Fitting a two-helix minibinder to a DjlA domain

The surface this binder covers is mostly one helical face near the target's N-terminus, where hydrophobic side chains lie among polar and charged ones, plus a neighbouring patch from later in the chain. The target is a co-chaperone DjlA N-terminal domain-containing protein from a Deltaproteobacteria bacterium, and the binder has 76 residues. All structures and binding effects here come from a predictive model, not from laboratory measurement.

Target: MSLAEFFRSLSNKVRFATWIEEEQIALLKIVDDLYRADGHYAAEELEDFRQKLSISAVYQEDLEHMPVDKAMSILKQDPRKLDLAYTILAEAIYSDGRFVREEREYLDQLITRYQLDGAQLEKRLNRELRKAGNEDLT

Starting binder: QEDEDEDEEFEEAKKEFRDMLAEAIEEIKSIIKKRRKEGGPFTPRDLRKILFLLNLLREAQEEFEEEEKRRRRRRQ

Computed backbone of the complex, before any changes:
């Protein structure tokens, strides 16, 4: 990872940490549903990811009380926040280095139902795939 | 030529680091200002956010120092 990419990644985490709580809950709801669709993620892995994004202040009951429709409505209000959400979703998908079929299927349904920009999201996914392949280069 | 391109990326990364630092500092200041207005101790959520942001800044500083060392070694 280049130094610029490293600091862009940190800057994105800082920006997400400054979102209001409802916006953080909205994105976490989508991430949580993505992980549940995978079926291979343990609760520990979900909690670890939430802590890495400064989301430890958002509890499981907050996620349970956030419908997907509402979460997507909140995220779509601001194009810059939606763009950051695409980045964070791609990072969540590749957190274990792979993009599995169940995650692909969930993501495709999400894109179709909420009319998201699939091309933008694919761009983020491809970037994360390249990072995963590059982590072992020396 | 490649050294010049790497120096430009390094200078750009320094600017992005300063911008990120400013954002993190402003968020920490906002939390502190809110506490002074309301009185009382920091909430557990506010403390966790402050500690998270400080840890991110520490990680950025460490990586910046390591990259600076790598660039010096390549120039020697």
């Amino acid at each position: 990872m280049s130094l610029a990419e490293f600091f862009r990644s940190l800057s994105n985490k800082v920006r997400f940490a400054t979102w209001i709580e409802e916006e953080q809950i909205a994105l976490l709801k989508i991430v949580d549903d993505l992980y549940r669709a995978d079926g291979h993620y343990a609760a520990e892995e979900l909690e670890d990811f939430r802590q890495k994004l400064s989301i430890s202040a958002v509890y499981q009951e907050d996620l349970e009380h956030m419908p997907v429709d509402k979460a997507m409505s909140i995220l779509k209000q601001d194009p810059r926040k939606l763009d950051l959400a695409y980045t964070i979703l791609a990072e969540a998908i590749y957190s274990d280095g792979r993009f599995v079929r169940e995650e692909r299927e969930y993501l495709d349904q999400l894109i179709t139902r909420y009319q998201l920009d699939g091309a933008q999201l694919e761009k983020r996914l491809n970037r994360e795939l390249r990072k995963a392949g590059n982590e072992d280069l020396t | 030529q490649e050294d010049e391109d790497e120096d430009e990326e390094f200078e750009e990364a320094k600017k992005e680091f300063r911008d990120m630092l400013a954002e993190a500092i402003e968020e920490i200041k906002s939390i502190i200002k809110k506490r002074r207005k309301e009185g009382g101790p920091f909430t557990p959520r506010d403390l966790r956010k402050i500690l998270f942001l400080l840890n991110l800044l520490r990680e950025a500083q460490e990586e910046f120092e390591e990259e600076e060392k790598r660039r010096r070694r390549r120039r020697q």

Each step makes one or more changes to the incumbent, the best design so far, and is judged against it. Residues are the binder's unless marked as the target's.

1. Q: Quick check on Glu16Ala: gain, loss or wash? A: A large predicted gain, making this the incumbent. Glu16, in helix 1, forms a salt bridge with target Arg8, whereas alanine only grazes target Ala4, Phe7 and Arg8. Phe10 and Arg45 give up contacts, but Glu12 reaches target Ala4, Glu23 hydrogen-bonds to target Ser11, and Ala24 meets target Val14. The smaller side chain may let the helix settle more snugly.

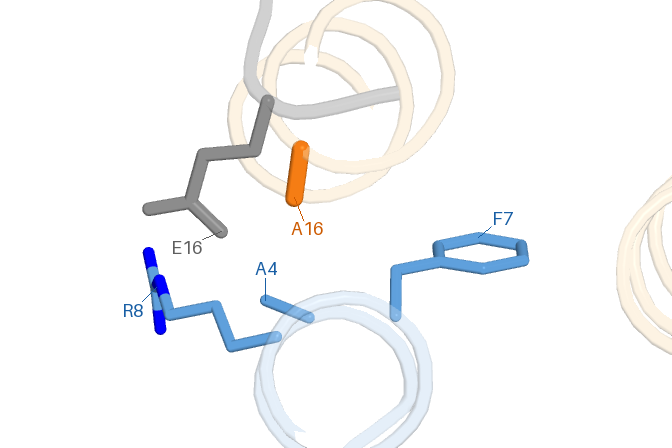
Glu16Ala beside target Ala4, Phe7 and Arg8, with the old side chain gray, the new one orange and target residues blue. Dashes in these pictures mark polar contacts in a single prediction; the text counts only contacts that most of the models share.

2. Q: Is it true that Glu12Gly, Glu23Val, Phe52Asn and Ala60Leu together weaken binding? A: Yes, greatly, in the prediction. The binder shifts position. Gly12 loses glutamate's salt bridge to target Arg8, Val23 loses the hydrogen bond to target Ser11, and Leu60 moves from target Phe7 to Leu10. Asn52 trades an aromatic ring's broad contact for a hydrogen bond to the backbone of target Ser56. No single change can be blamed.

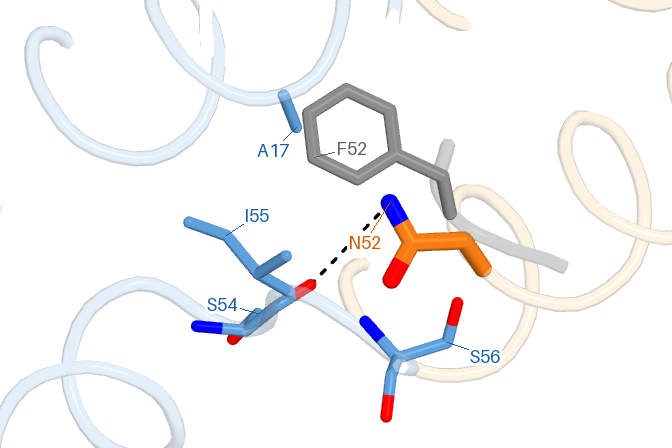
Phe52Asn near target Ala17, Ser54, Ile55 and Ser56, with the old binder laid onto the new pose.

3. Q: Does Ala60Leu alone give better affinity? A: No, predicted affinity is far poorer. Ala60, in helix 2, sits against target Phe7, and with leucine the model cannot place the binder reliably. There is probably room for little more than a methyl group.

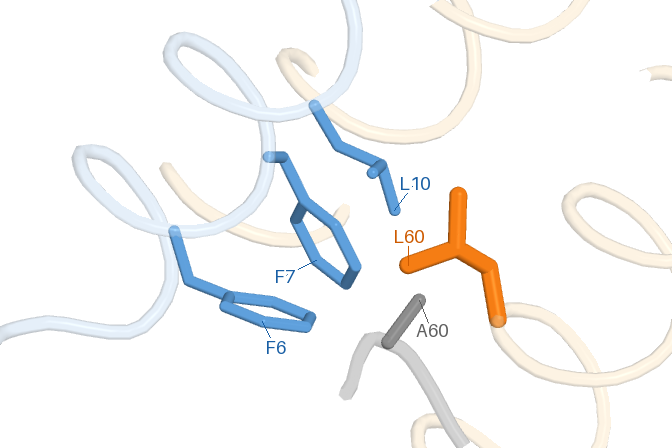
Ala60Leu with target Phe6, Phe7 and Leu10.

4. Q: Does Glu9Ile favour or disfavour binding? A: It strongly disfavours predicted binding, leaving the binder's position uncertain. Glu9, in helix 1, has no lasting contact with the target, so the contacts do not explain this.

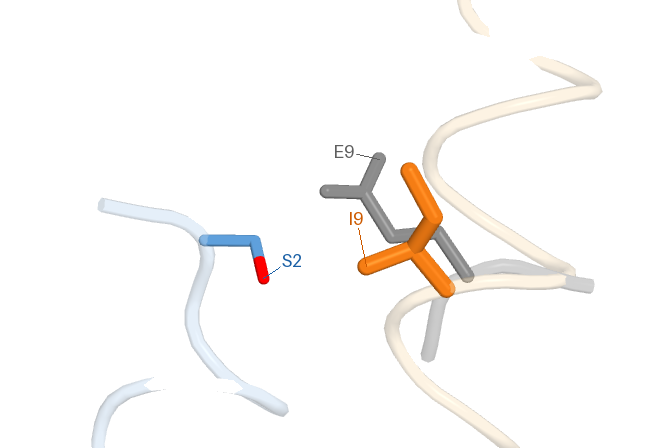
Glu9Ile near target Ser2, with the variant laid onto the earlier design's pose.

5. Q: Should Glu9Ser, Met20Thr, Arg45Lys and Ala60Val go into affinity maturation together? A: No, they are predicted to undermine binding badly. No dependable complex emerges. The set shortens Met20, which lies against target Leu10 and Ser11, replaces the arginine that pairs with target Glu21 and Asp62, and enlarges Ala60 again. Any of these could contribute, as could Ser9.

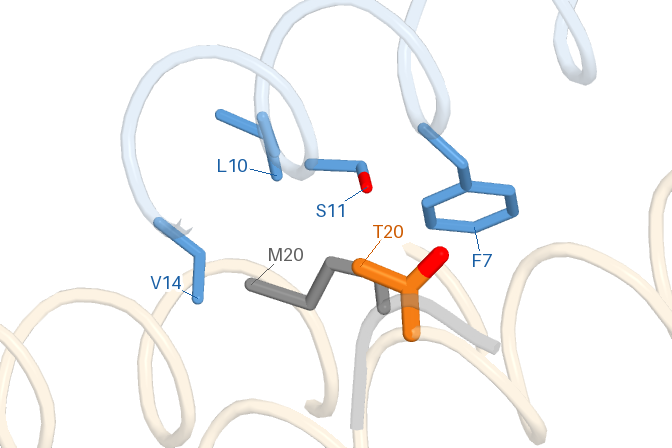
Met20Thr near target Phe7, Leu10, Ser11 and Val14, with the variant laid onto the earlier design's pose.

6. Q: Would Leu56Phe compromise the binder's hold? A: Yes, severely, by prediction. Leu56, in helix 2, rests against target Lys13 and Val14, and with phenylalanine the docking becomes uncertain. A rigid ring may be too bulky here.

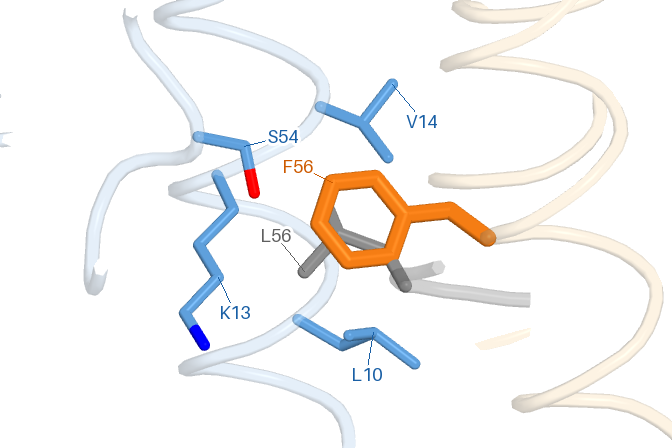
Leu56Phe with target Leu10, Lys13, Val14 and Ser54.

7. Q: Is Arg48Ile a gain, a loss or a wash? A: A predicted wash, so the incumbent stays. Arg48, in helix 2, only brushes target Ser54 and Val58. Isoleucine finds a hydrophobic partner in target Ile55, but this contact at the rim apparently adds little.

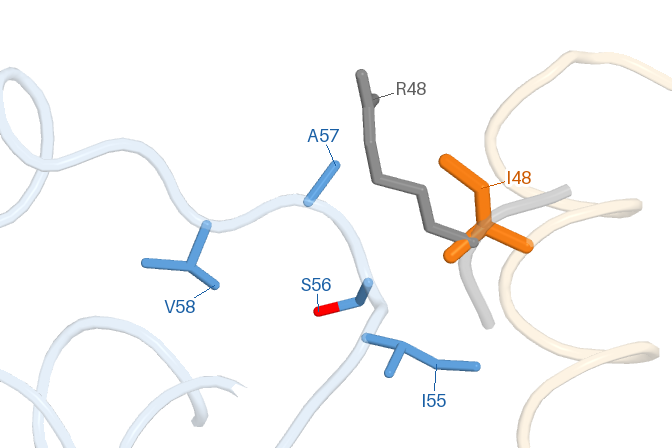
Arg48Ile with target Ile55, Ser56, Ala57 and Val58.

8. Q: Would a colleague be right that Met20Ile, Glu27Pro, Arg45Phe and Glu59Asp together weaken binding? A: Yes, the predicted loss is large. Ile20 adds contact with target Phe7 and Pro27 still meets target Thr18, but Asp59 draws back from target Phe6. Phe45 cannot keep the salt bridges to target Glu21 and Asp62, and Glu12 loses its own to target Arg8. Lost charge pairs and a helix-disrupting proline are both plausible causes.

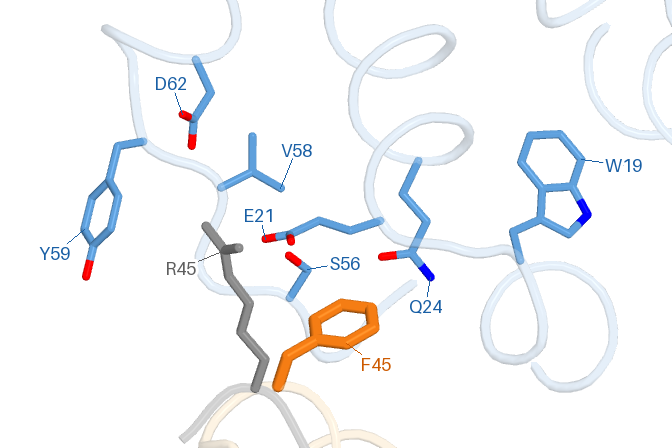
Arg45Phe among target Trp19, Glu21, Gln24, Ser56, Val58, Tyr59 and Asp62.

9. Q: Do Glu27Val, Arg45Lys, Arg48Lys and Phe52Tyr together improve affinity? A: No, computed affinity is much poorer. Val27 retains target Thr18, and Lys48 remains peripheral. Lys45 pairs with target Glu21 but no longer Asp62, while Tyr52 keeps target Ala17 and Ser54, gains Leu53, and loses Lys13 and Lys52. Several small losses may add up.

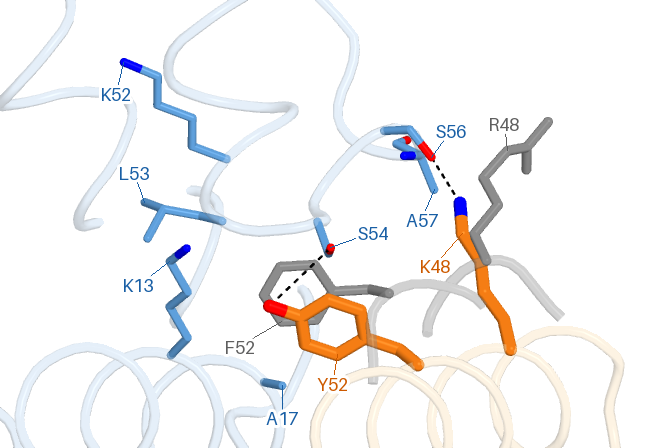
Phe52Tyr and Arg48Lys with target Lys13, Ala17, Lys52, Leu53, Ser54, Ser56 and Ala57.

10. Q: How do Glu12Gln, Met20Ile, Lys49Ile and Glu67Tyr together affect binding? A: They heavily disfavour it in the model, which finds no trustworthy placement. The set removes the charge pairing with target Arg8, the lysine that hydrogen-bonds to the backbone of target Ala17, and the side chains meeting target Leu10 and Leu3. Their effects cannot be separated.

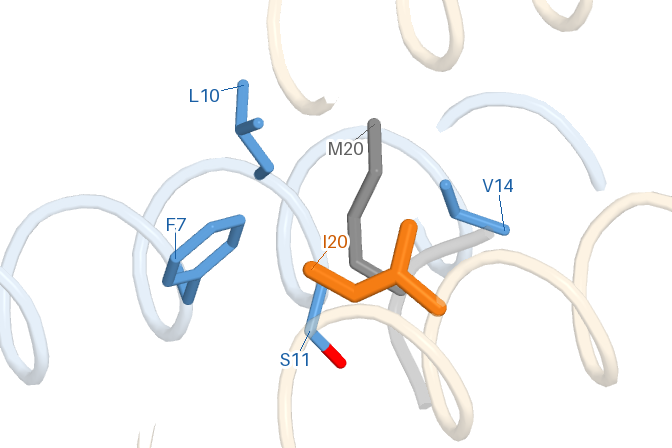
Met20Ile with target Phe7, Leu10, Ser11 and Val14.

11. Q: Should Glu23Leu go into affinity maturation? A: Yes, it is predicted to boost binding and becomes the incumbent. This helix 1 position exchanges a hydrogen bond with target Ser11 for packing across target Ser11, Val14 and Arg15, although Met20 lets go of that serine. Leucine probably pays off by covering more surface, including the hydrophobic valine.

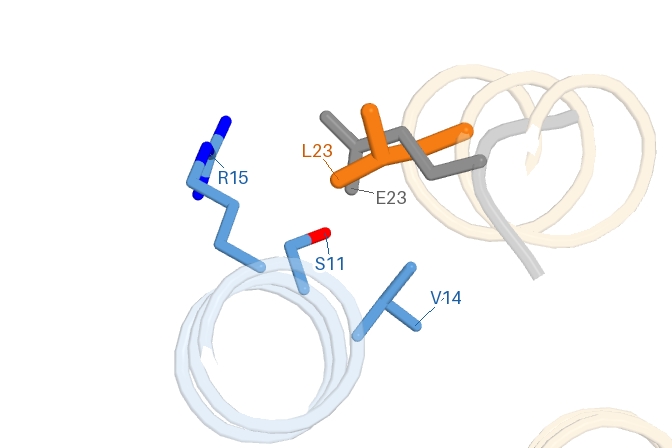
Glu23Leu with target Ser11, Val14 and Arg15.

12. Q: Would Ala13Leu loosen the binder's hold? A: Yes, the expected hold is far weaker. Like alanine, leucine at this helix 1 position touches target Leu3 and Ala4, but Glu12 and Ala16 both lose that target alanine, and Leu23 loses target Ser11. The extra bulk seems to prop the helix away.

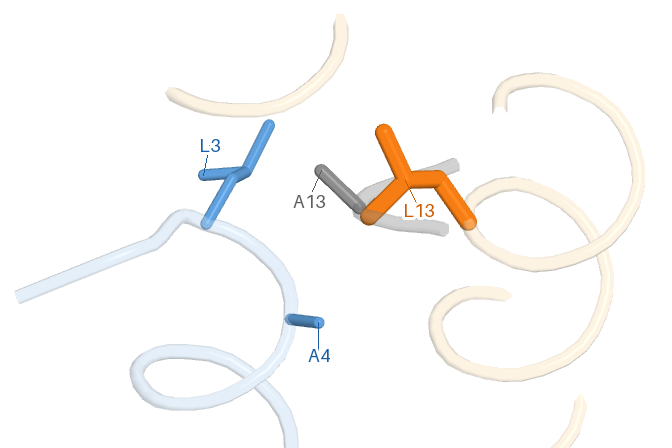
Ala13Leu with target Leu3 and Ala4.

13. Q: Gain, loss or wash for Phe17Lys, Ala24Phe, Leu53Gln and Leu56Ile together? A: A large predicted loss. Lys17 still meets target Phe7, Gln53 still meets target Val14, Phe24 hardly reaches that valine, and Ile56 adds target Leu10. Arg45 also loses contacts. Putting polar side chains against hydrophobic ones may be costly even when they still touch, though no change is isolated.

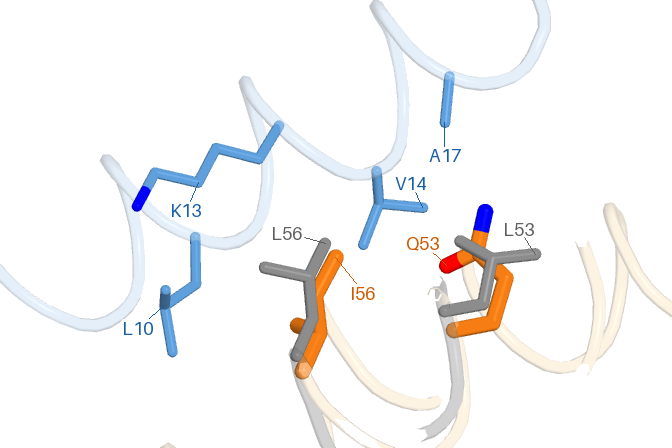
Leu56Ile and Leu53Gln with target Leu10, Lys13, Val14 and Ala17.

14. Q: Is it true that the Glu27Arg variant binds more poorly? A: Yes, far more poorly by prediction, with no convincing arrangement of the complex. Glu27, in helix 1, lies against target Thr18. A positive charge may be unwelcome beside a target helix that already carries lysine and arginine.

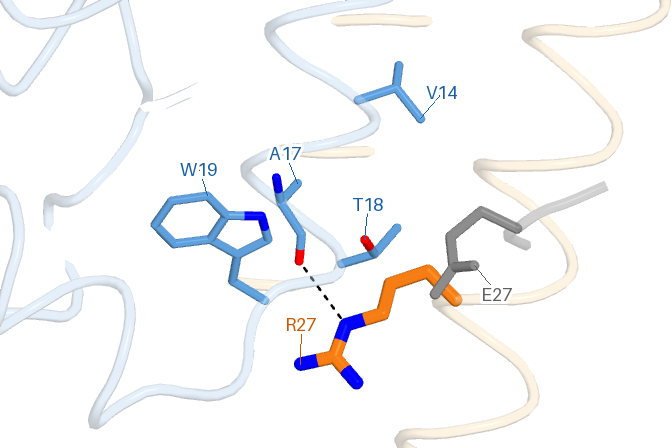
Glu27Arg with target Val14, Ala17, Thr18 and Trp19.

15. Q: Does Arg48Asp give better affinity? A: No, predicted affinity is about equal, and the incumbent stands. Arg48 here touches target Ala57, while aspartate makes no sustained contact. With isoleucine also neutral, this position appears to contribute little.

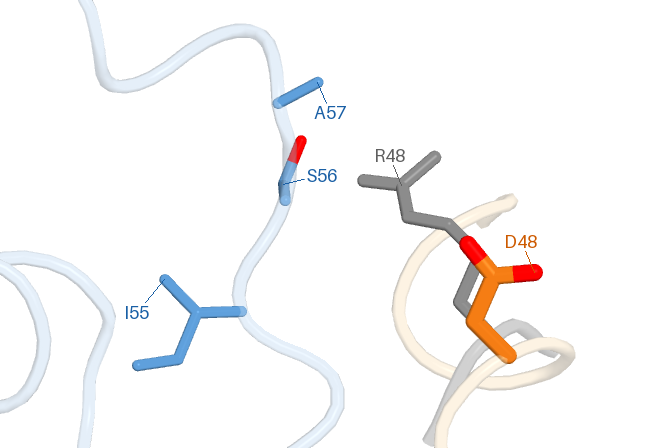
Arg48Asp with target Ile55, Ser56 and Ala57.

16. Q: Does Glu27Gln favour or disfavour binding? A: It disfavours predicted binding, though less than arginine does. Glutamine keeps the contact with target Thr18, while Arg45 loses a hydrogen bond to the backbone of target Trp19. Every replacement tried at 27 removes a negative charge, which may matter, although Glu27 shows no salt bridge.

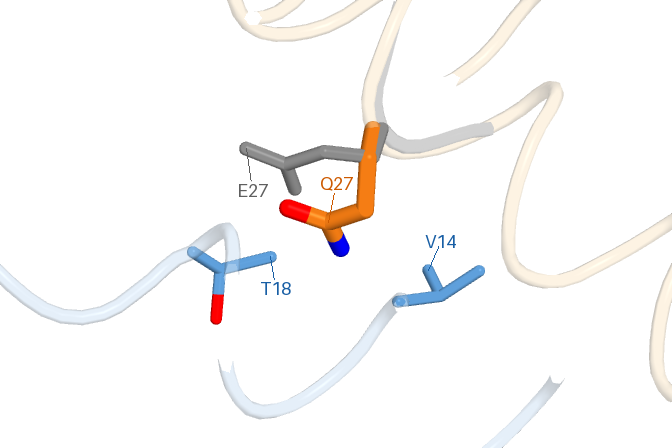
Glu27Gln with target Val14 and Thr18.

17. Q: Should Ala13Met go into affinity maturation? A: No, it sharply undermines modelled binding. Methionine keeps target Leu3 and reaches Phe7, but leaves Ala4. Glu12 and Ala16 again lose that target alanine, and the salt bridge to target Arg8 breaks. As with leucine, the side chain looks too large.

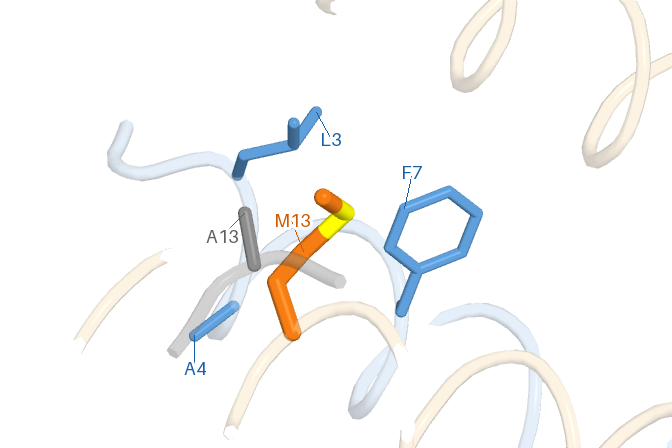
Ala13Met with target Leu3, Ala4 and Phe7.

18. Q: Would Glu63Trp compromise the hold? A: Yes, the predicted damage is large, and the binder has no clear resting place. Glu63, in helix 2, lies along target Leu3 and Phe6. Those hydrophobic neighbours might seem to invite tryptophan, but its double ring probably does not fit.

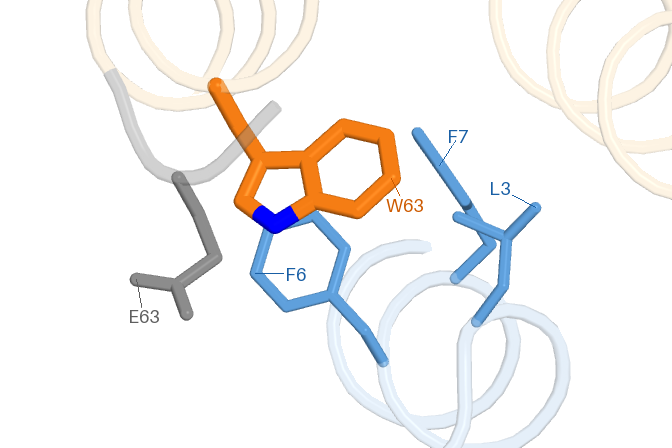
Glu63Trp with target Leu3, Phe6 and Phe7.

19. Q: Quick check on Phe17Tyr, Leu53Ile, Glu59Gln and Glu62Ala together: gain, loss or wash? A: A predicted gain, and all four are kept. Tyr17 preserves the aromatic contact with target Phe7, while Ile53 keeps target Val14 and adds Ala17. Gln59 still only skims the target, and position 62 stays clear of it. Met20 regains target Ser11 and Glu27 reaches target Val14, though Arg45 loses its backbone hydrogen bond. Fuller packing may explain the gain, but the credit belongs to the set.

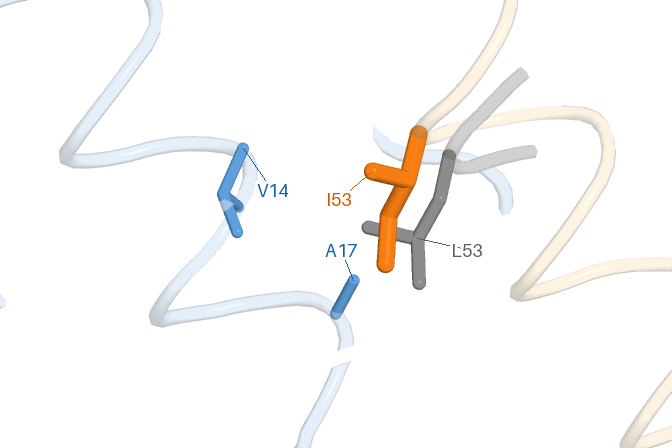
Leu53Ile with target Val14 and Ala17.

The best design overall carries Glu16Ala, Phe17Tyr, Glu23Leu, Leu53Ile, Glu59Gln and Glu62Ala. It is predicted to bind far better than the start, with a confidently modelled interface.

Final binder: QEDEDEDEEFEEAKKAYRDMLALAIEEIKSIIKKRRKEGGPFTPRDLRKILFILNLLRQAQAEFEEEEKRRRRRRQ

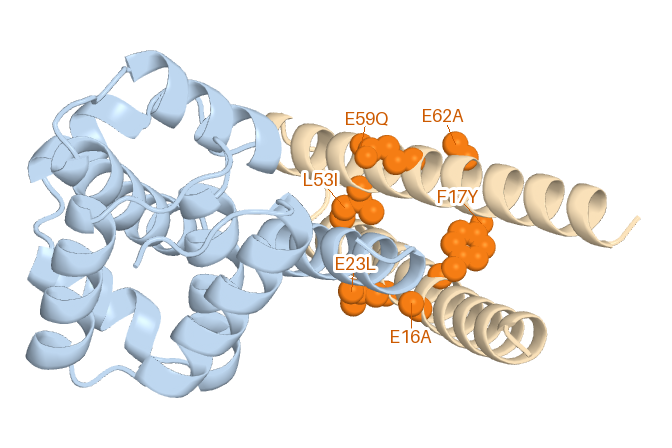
The whole final complex, with the target pale blue, the binder pale orange and side chains that differ from the start as orange spheres.

For this target, the predictions favour a close fit around its Leu3, Ala4 and Phe7, with alanine at binder positions 13, 16 and 60 and aromatic rings at 17 and 64. Along target Leu10 to Ala17, they favour medium hydrophobic side chains, as in Met20, Leu23, Ile53 and Leu56, with Phe52 extending to target Leu53 and Ser54. The best design keeps salt bridges from Glu12 to target Arg8 and from Arg45 to target Glu21, although neither is tested alone, and Glu63 and Glu67 cover target Leu3. Position 48 is tolerant. The predictions argue against adding bulk at 13, 56, 60 or 63, replacing Glu27, or assuming that a residue without contacts, such as Glu9, is free to change.